Engineer: The target is a putative alkaline shock protein from unclassified Candidatus Arthromitus: MLHVKTSSGNVYYSEELIKNIVTLATMECNAVVGLANRNFREDNNNLSSGVKINLTEDKSKLNIHVFVIIKYGIKISIIANDIIHLIKDSIERFLELYINSIVVNVRGIRYEN

The starting design is a 72-residue minibinder: QSDLEELENFFPMAKELLEDSEGPENVKVTIDLPDNEEANKMADELAELVQKKEISAEELEKKFQEIVEVVQ

Folding the sequences together gives this model.
């Protein structure tokens, strides 16, 4: 459970809930092939294993790291900006939660058929 | 798939990111070299420099070659 301080008091979020929202938002980007934690291997068949989250020191804001495999031929910065926008929209839509940072880690590129 | 092959994939991505002067600072290109911890550390440090735009393209190539030598 993440314990978040808000202006209205304390709110508790499931880490798995937040990771799942981030995963689904990331996969909405057409240029994303999938999420990967390391060498493009899945850990424990956990779909959210390509997402790491933590709170700022004051526990008011969320830091998000996503690890992605992207399609060849699209500029990395364009894909990353799309991912960041999708994640922000999803978090703001579903949660009362401020985001401090989103970092996109590109772990690999795959060619399409 | 060898560590050398992973490094060869890493370099073009790092160079593209470095040369994108208008790219976001929230993007990293990272690599995992599971059999060589020294090379992993060097690659992580290089990825940070690229992200922060604190390295020239010439220095990127030089540091990349240093990592290749460690892997070989």
């Amino acid at each position: 459970m993440l314990h978040v301080k808000t202006s209205s008091g304390n709110v508790y979020y499931s880490e798995e809930l937040i990771k799942n929202i981030v995963t689904l938002a990331t996969m909405e980007c057409n240029a994303v092939v999938g999420l990967a934690n390391r060498n493009f291997r899945e850990d424990n068949n956990n779909l959210s294993s390509g997402v790491k989250i933590n709170l700022t020191e004051d526990k008011s804001k969320l830091n998000i790291h996503v690890f992605v495999i992207i399609k060849y031929g699209i500029k990395i910065s364009i894909i990353a900006n799309d991912i960041i926008h999708l994640i922000k929209d999803s978090i703001e839509r579903f949660l009362e939660l401020y985001i401090n940072s989103i970092v996109v880690n590109v772990r690999g590129i795959r060619y399409e058929n | 798939q060898s560590d050398l092959e992973e490094l060869e994939n890493f370099f073009p991505m790092a160079k593209e990111l470095l040369e994108d002067s208008e790219g976001p600072e929230n993007v990293k290109v990272t690599i995992d070299l599971p059999d060589n911890e020294e090379a992993n550390k060097m690659a992580d440090e290089l990825a940070e420099l690229v992200q922060k735009k604190e390295i020239s393209a010439e220095e990127l190539e030089k540091k990349f070659q240093e990592i290749v030598e460690v892997v070989q």

Where does it sit?

Analyst: Binder residues N26, K28 and T30 make backbone hydrogen bonds along the target strand at V104 and V106. The binder's first helix covers target I76, G108 and I109, and its D20 forms a salt bridge with target K75. All structures and binding changes here are computed, with no measurement to confirm them. Each round is compared with the incumbent, the best design so far.

Engineer: In the binder's loop, V27 rests on target A80, K28 on target V103, and P34 has no stable partner. Would ordering V27I+K28L+P34S give me a better binder?

Analyst: No, an equivalent one is predicted, so the incumbent stays. I27 adds target S77, and L28 shifts to target N105. Position 28 keeps its backbone bonds, which may explain the tolerance.

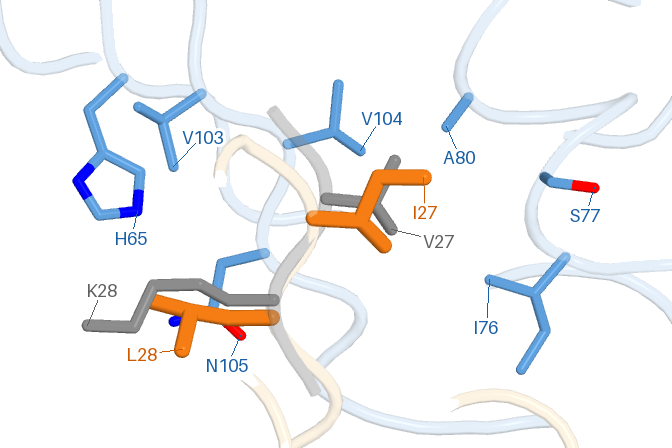
K28L and V27I near target S77, A80, V103 and N105, with old side chains gray, new ones orange and target residues blue. Throughout, dashed lines are the polar contacts of just the one model drawn; only those that persist from model to model count as bonds in the text.

Engineer: In the first helix, P12 has no lasting contact and M13 lies against target I76, G108 and I109. Loop residue P24 meets target S77 and N81. Explain what P12V+M13V+P24G does to binding.

Analyst: It greatly enhances predicted binding and becomes the incumbent. V13 packs against target V106 and I109, V12 grazes target Y72 and I109, and G24 lets go. Binder L17 now reaches target I76, and D20 bonds to the backbone of target S77, though binder E16 and T30 each lose a hydrogen bond. Compact valine may seat the helix better, or glycine may relax the loop; the credit cannot be separated.

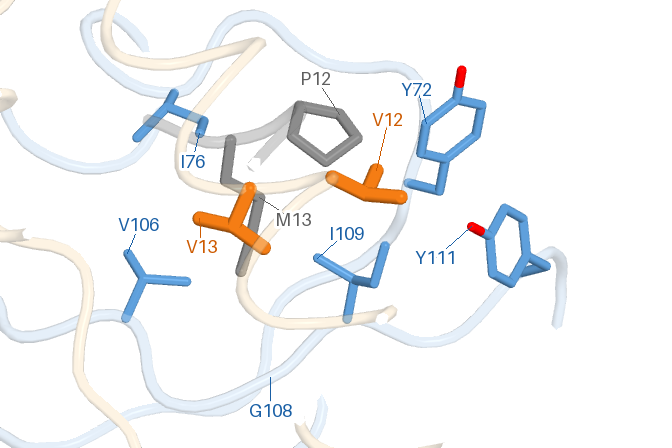
M13V and P12V with target Y72, I76, V106 and I109.

Engineer: Helix residue E6 brushes target R107, and loop residue I31 brushes target R41. T30 packs against target F67, N105 and R107 and shares a backbone bond with V106. Is the interaction likely to be reinforced by E6Y+T30N+I31Y?

Analyst: No, it is predicted to be severely undermined. N30 loses that bond and only skims its neighbours, Y6 has no stable contact, and Y31 hardly reaches target F40. Asparagine suits an extended backbone less than threonine does, which may loosen the strand pairing.

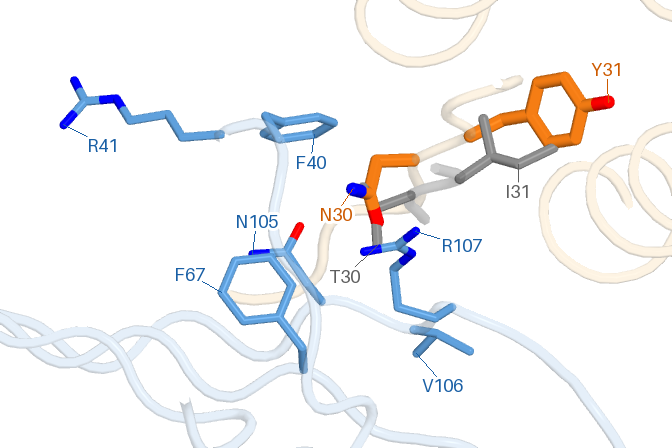
T30N and I31Y with target F40, F67, N105 and R107.

Engineer: In the loop, N26 touches target I84 and bonds to the V104 backbone, V27 meets target A80, and L33 grazes target R41. Can N26D+V27L+L33M be regarded as beneficial?

Analyst: No, it is modelled as detrimental. D26 keeps the same contacts, L27 adds target I76, S77 and V104, and M33 has no steady partner. The contacts do not explain the decline.

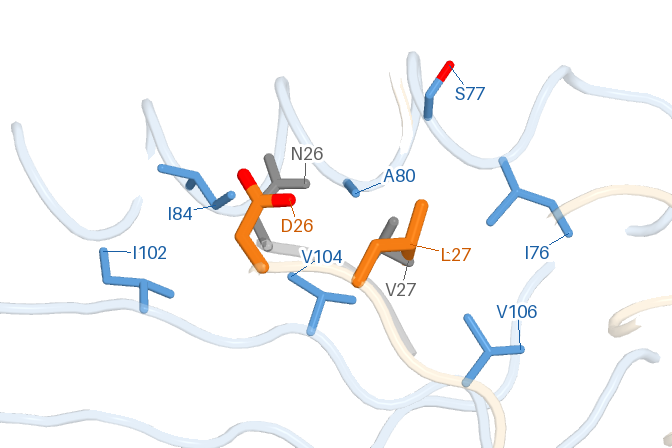
V27L and N26D with target I76, A80, I84 and V104.

Engineer: E6 brushes target R107, helix residue E16 leans on target I76, and V27 on target A80. Summarise the binding consequence of E6G+E16G+V27F.

Analyst: Sharply reduced binding is predicted. F27 spreads over target I76, A80, V104 and V106, but G6 loses contact and G16 only skims I76. The glycines may destabilise the helix, and the ring may crowd the site.

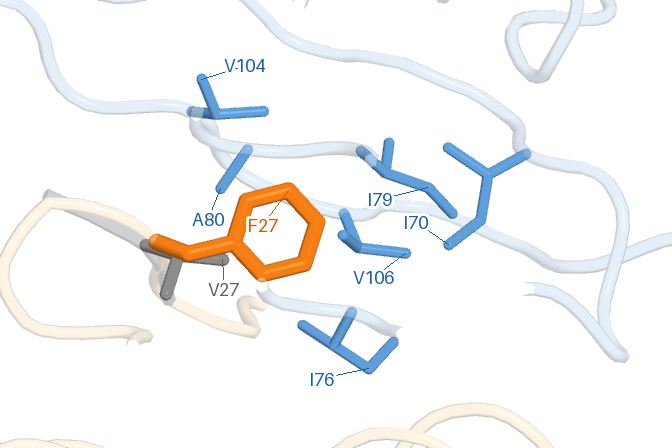
V27F with target I76, A80, V104 and V106.

Engineer: Helix residues E16 and L17 both rest on target I76, while loop residue E22 grazes target S77. Before I put E16A+L17F+E22D on the order sheet, does it hurt binding?

Analyst: No, it is predicted to help, and it becomes the incumbent. D22 forms a salt bridge with target K75; A16 stays on target I76, which F17 only brushes. Binder E6 gains target F40, N9 bonds to target R110, and V27 moves from target A80 to I76. The charge pair and helix-friendly alanine could both contribute.

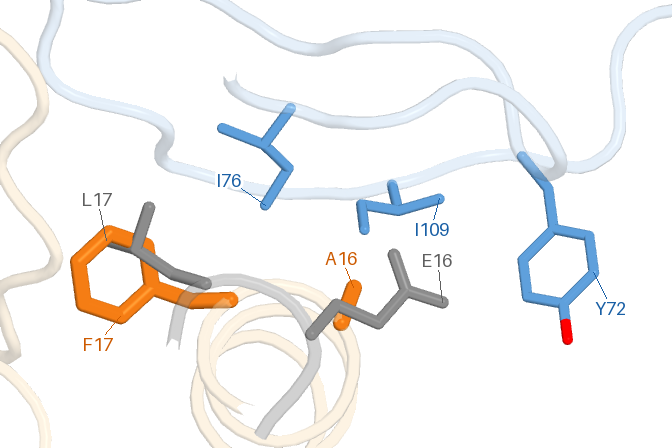
E16A and L17F with target Y72, I76 and I109.

Engineer: D22 now pairs with target K75, and L33 has no stable target contact. Would ordering D22S+L33Q give me a better binder?

Analyst: No, a far worse one is expected. S22 trades the salt bridge for a hydrogen bond to target S77, Q33 stays off the target, and binder N9 loses target R110. Losing a hydrophobic leucine might disturb the binder's own fold, but the contacts do not settle the cause.

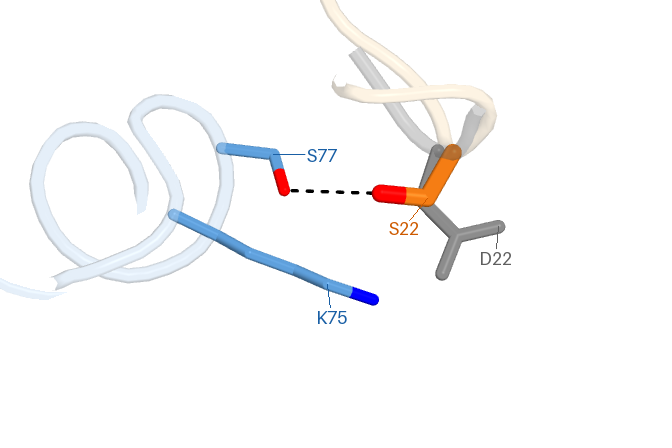
D22S with target K75 and S77.

Engineer: N26 touches target I84 and bonds to V104, while loop residue V29 skims target V106. Explain what N26A+V29P does to binding.

Analyst: It strongly impairs predicted binding. A26 keeps the backbone bond but loses I84, and P29 still skims V106. The binder's helix loses contacts with target I76, I109 and R110. Proline restricts the backbone and lacks an amide hydrogen, so it may distort this strand-like stretch.

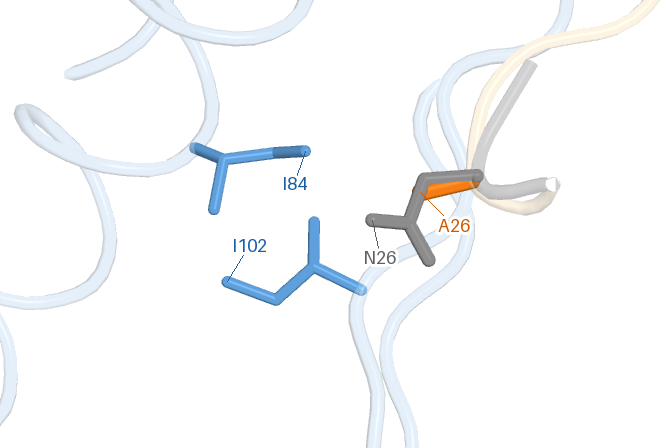
N26A with target I84 and I102.

Engineer: E6 touches target F40 and pairs with R107, helix residue N9 bonds to target R110, and D22 pairs with target K75. Is the interaction likely to be reinforced by E6R+N9I+D22G?

Analyst: No, it is expected to be undermined. R6 puts positive charge beside target R107, I9 only grazes target R107 and G108, and G22 grazes target S77. Repulsion and lost polar bonds are plausible causes on this basic surface.

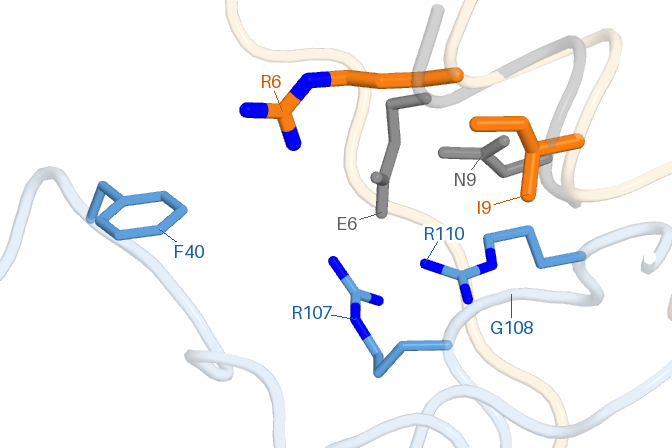
E6R and N9I with target F40, R107, G108 and R110.

Engineer: V27 rests on target I76, V29 skims target V106, and loop residue D32 brushes target N39, F40 and R41. Can V27A+V29I+D32E be regarded as beneficial?

Analyst: No, it is computed to be detrimental. E32 gains a salt bridge with target R38 and I29 still skims V106, but A27 makes only glancing contacts. Binder N26 also loses target I84 and its bond to V104. Alanine may be too small to anchor that end of the pairing.

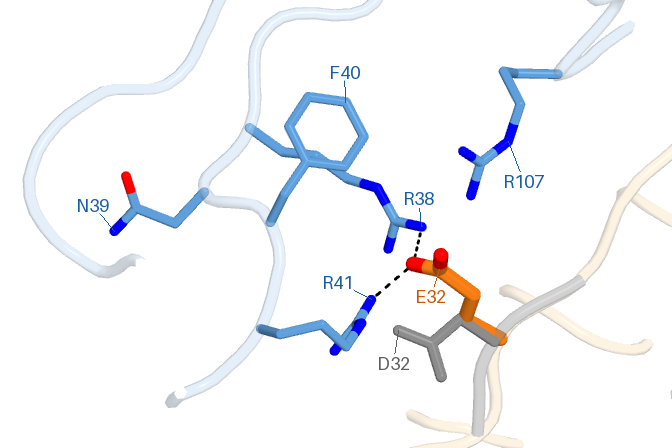
D32E with target R38, N39, F40 and R41.

Engineer: E6 engages target F40 and R107, and P34 now lies against target F40 and R41. Summarise the binding consequence of E6N+P34E.

Analyst: Reduced binding is predicted. Neither new residue holds a target contact. Binder D32 picks up a salt bridge with target R107, apparently too little to replace the lost interactions.

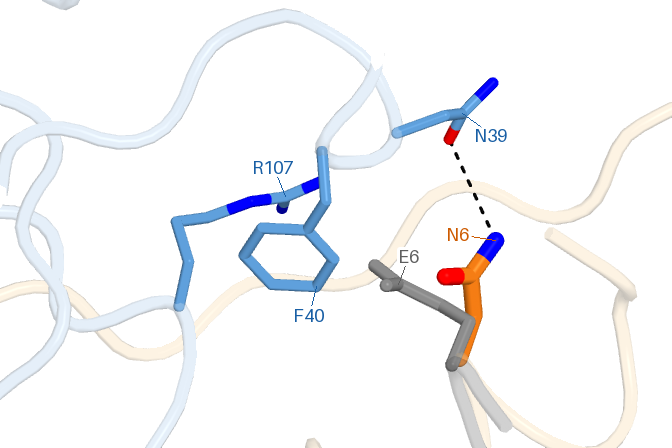
E6N with target N39, F40 and R107.

Engineer: V13 sits on target V106, G108 and I109, V27 on target I76, and D32 brushes target N39 through R41. Before I order V13N+V27M+D32E, does it hurt binding?

Analyst: Yes, predicted binding suffers badly. The binder cannot be placed reliably, so there are no new contacts to interpret. Polar asparagine on a hydrophobic patch is a reasonable suspect, though it is not isolated.

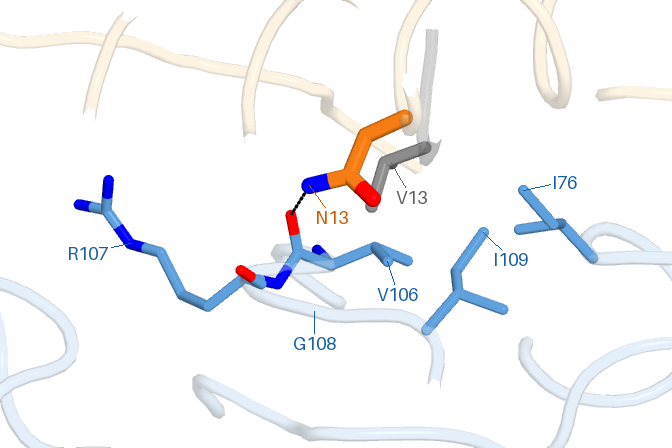
V13N with target I76, V106, G108 and I109.

Engineer: D22 pairs with target K75, and N40, in the binder's second helix, has no lasting target contact. Would ordering D22S+N40G give me a better binder?

Analyst: No, a predicted equivalent, so the incumbent stays. S22 again bonds to target S77, and G40 remains off the interface. This salt bridge therefore seems replaceable, which points to L33Q as the likelier problem in D22S+L33Q.

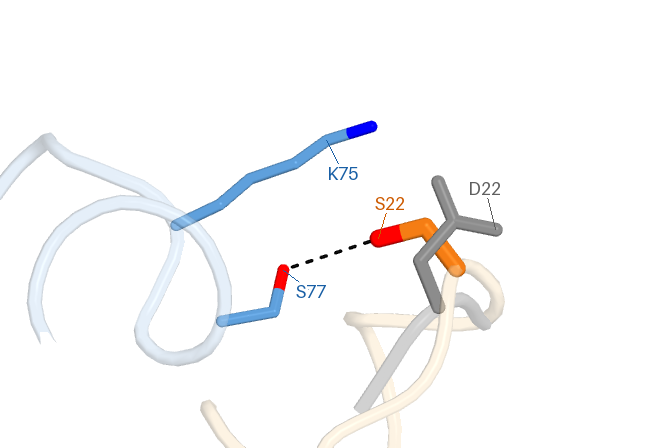
D22S beside target K75 and S77.

Engineer: In the loop, G23 grazes target S77 and I31 grazes target R107. Explain what G23V+I31V does to binding.

Analyst: It enhances modelled binding and becomes the incumbent. V23 lightly touches target I76 and S77, and V31 still grazes R107. Binder D20 gains a salt bridge with target K75, while E6 leaves target F40. Since the valines touch so little, the benefit may come from shaping the loop.

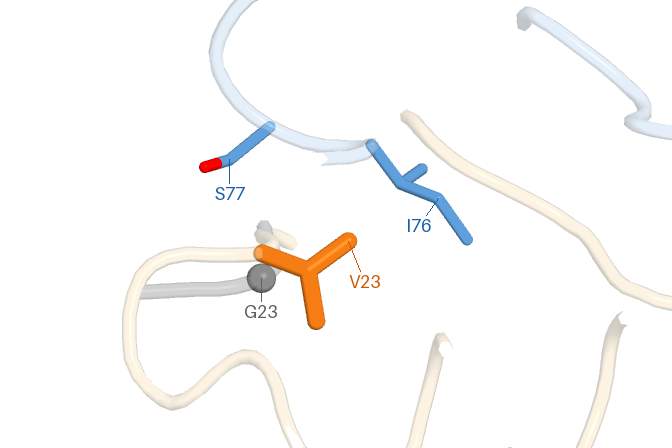
G23V with target I76 and S77.

Engineer: Helix residue D3 has no stable partner, and D32 now rests on target R38. Is the interaction likely to be reinforced by D3N+D32G?

Analyst: No, it is predicted to be undermined. N3 stays clear, G32 only skims target F40 and R41, and binder T30 loses its backbone bond to target R107, though binder D44 pairs with target R41. A floppier loop or less negative charge could be responsible.

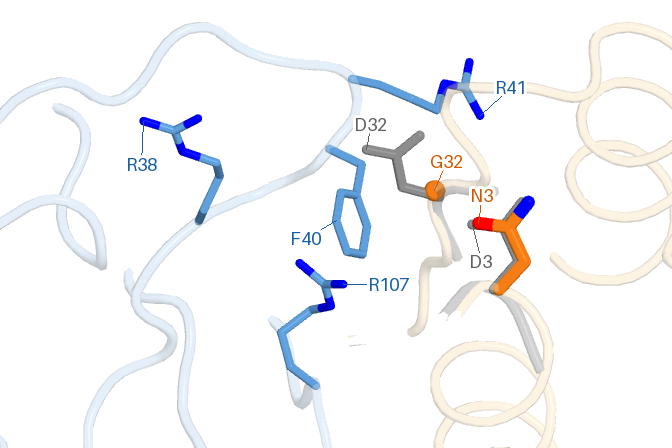
D32G and D3N with target R38, F40, R41 and R107.

Engineer: The terminal Q1 brushes target R41, and A16 lies on target I76. D20 pairs with target K75 and hydrogen-bonds to I76 and S77. Can Q1H+A16N+D20Q be regarded as beneficial?

Analyst: No, it is predicted to be highly detrimental. H1 has no steady contact, and N16 shifts to target I109. Q20 still touches target K75 and bonds to the I76 backbone, but loses the salt bridge and the bonds to S77. A longer, neutral side chain probably cannot reproduce aspartate's network.

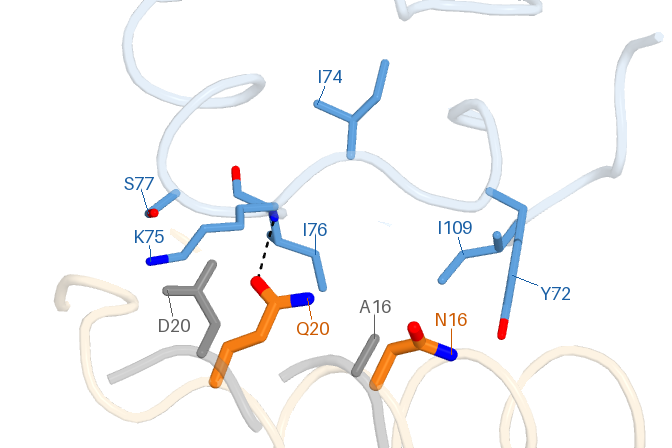
D20Q and A16N with target K75, I76, S77 and I109.

Engineer: V27 touches target I76, while K28 lies across target V103 and N105, with backbone bonds to V104 and V106. Before I order V27I+K28Y, does it hurt binding?

Analyst: Yes, binding is expected to suffer. I27 adds target A80 and Y28 keeps the same partners, so the contacts offer no clear explanation.

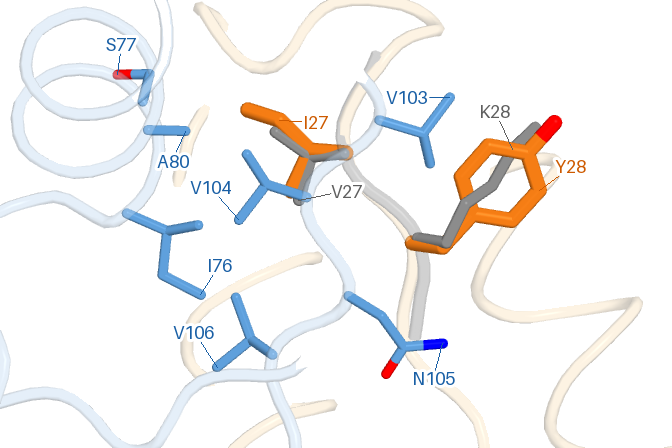
K28Y and V27I with target I76, A80, V103 and N105.

Engineer: Which design is best overall?

Analyst: The one carrying P12V+M13V+P24G, E16A+L17F+E22D and G23V+I31V. It is predicted to bind far better than the start, with a confidently modelled interface: QSDLEELENFFVVAKAFLEDSDVGENVKVTVDLPDNEEANKMADELAELVQKKEISAEELEKKFQEIVEVVQ

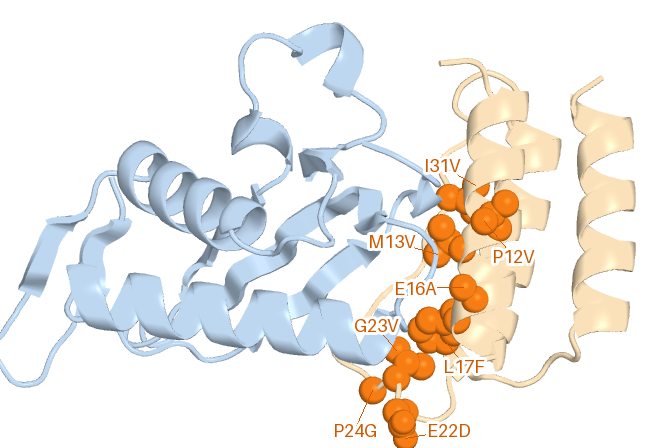
The final complex, with the target pale blue, the binder pale orange and side chains that differ from the start as orange spheres.

Engineer: What does this target want from a binder?

Analyst: The predictions favor compact hydrophobic side chains at binder positions 12, 13, 16 and 27, covering target I76, V106 and I109. No variant replacing V27 improves predicted binding, even with more contacts. They also favor an extended stretch from binder N26 through T30 along the target strand, with backbone bonds to target V104 and V106.

Around that core, they favor acidic and polar partners for the target's basic residues: D20 at target K75 and S77, E6 at target R107, N9 at target R110, and D32 near target R38. Binder position 22 appears to accept aspartate or serine, and L33 seems worth keeping despite little target contact.

They disfavor polar replacements in the hydrophobic patch, proline in the pairing stretch, glycine in the first helix, positive charge beside target R107, and a neutral residue at binder position 20. Because the substitutions come in groups, each single-position preference remains an inference.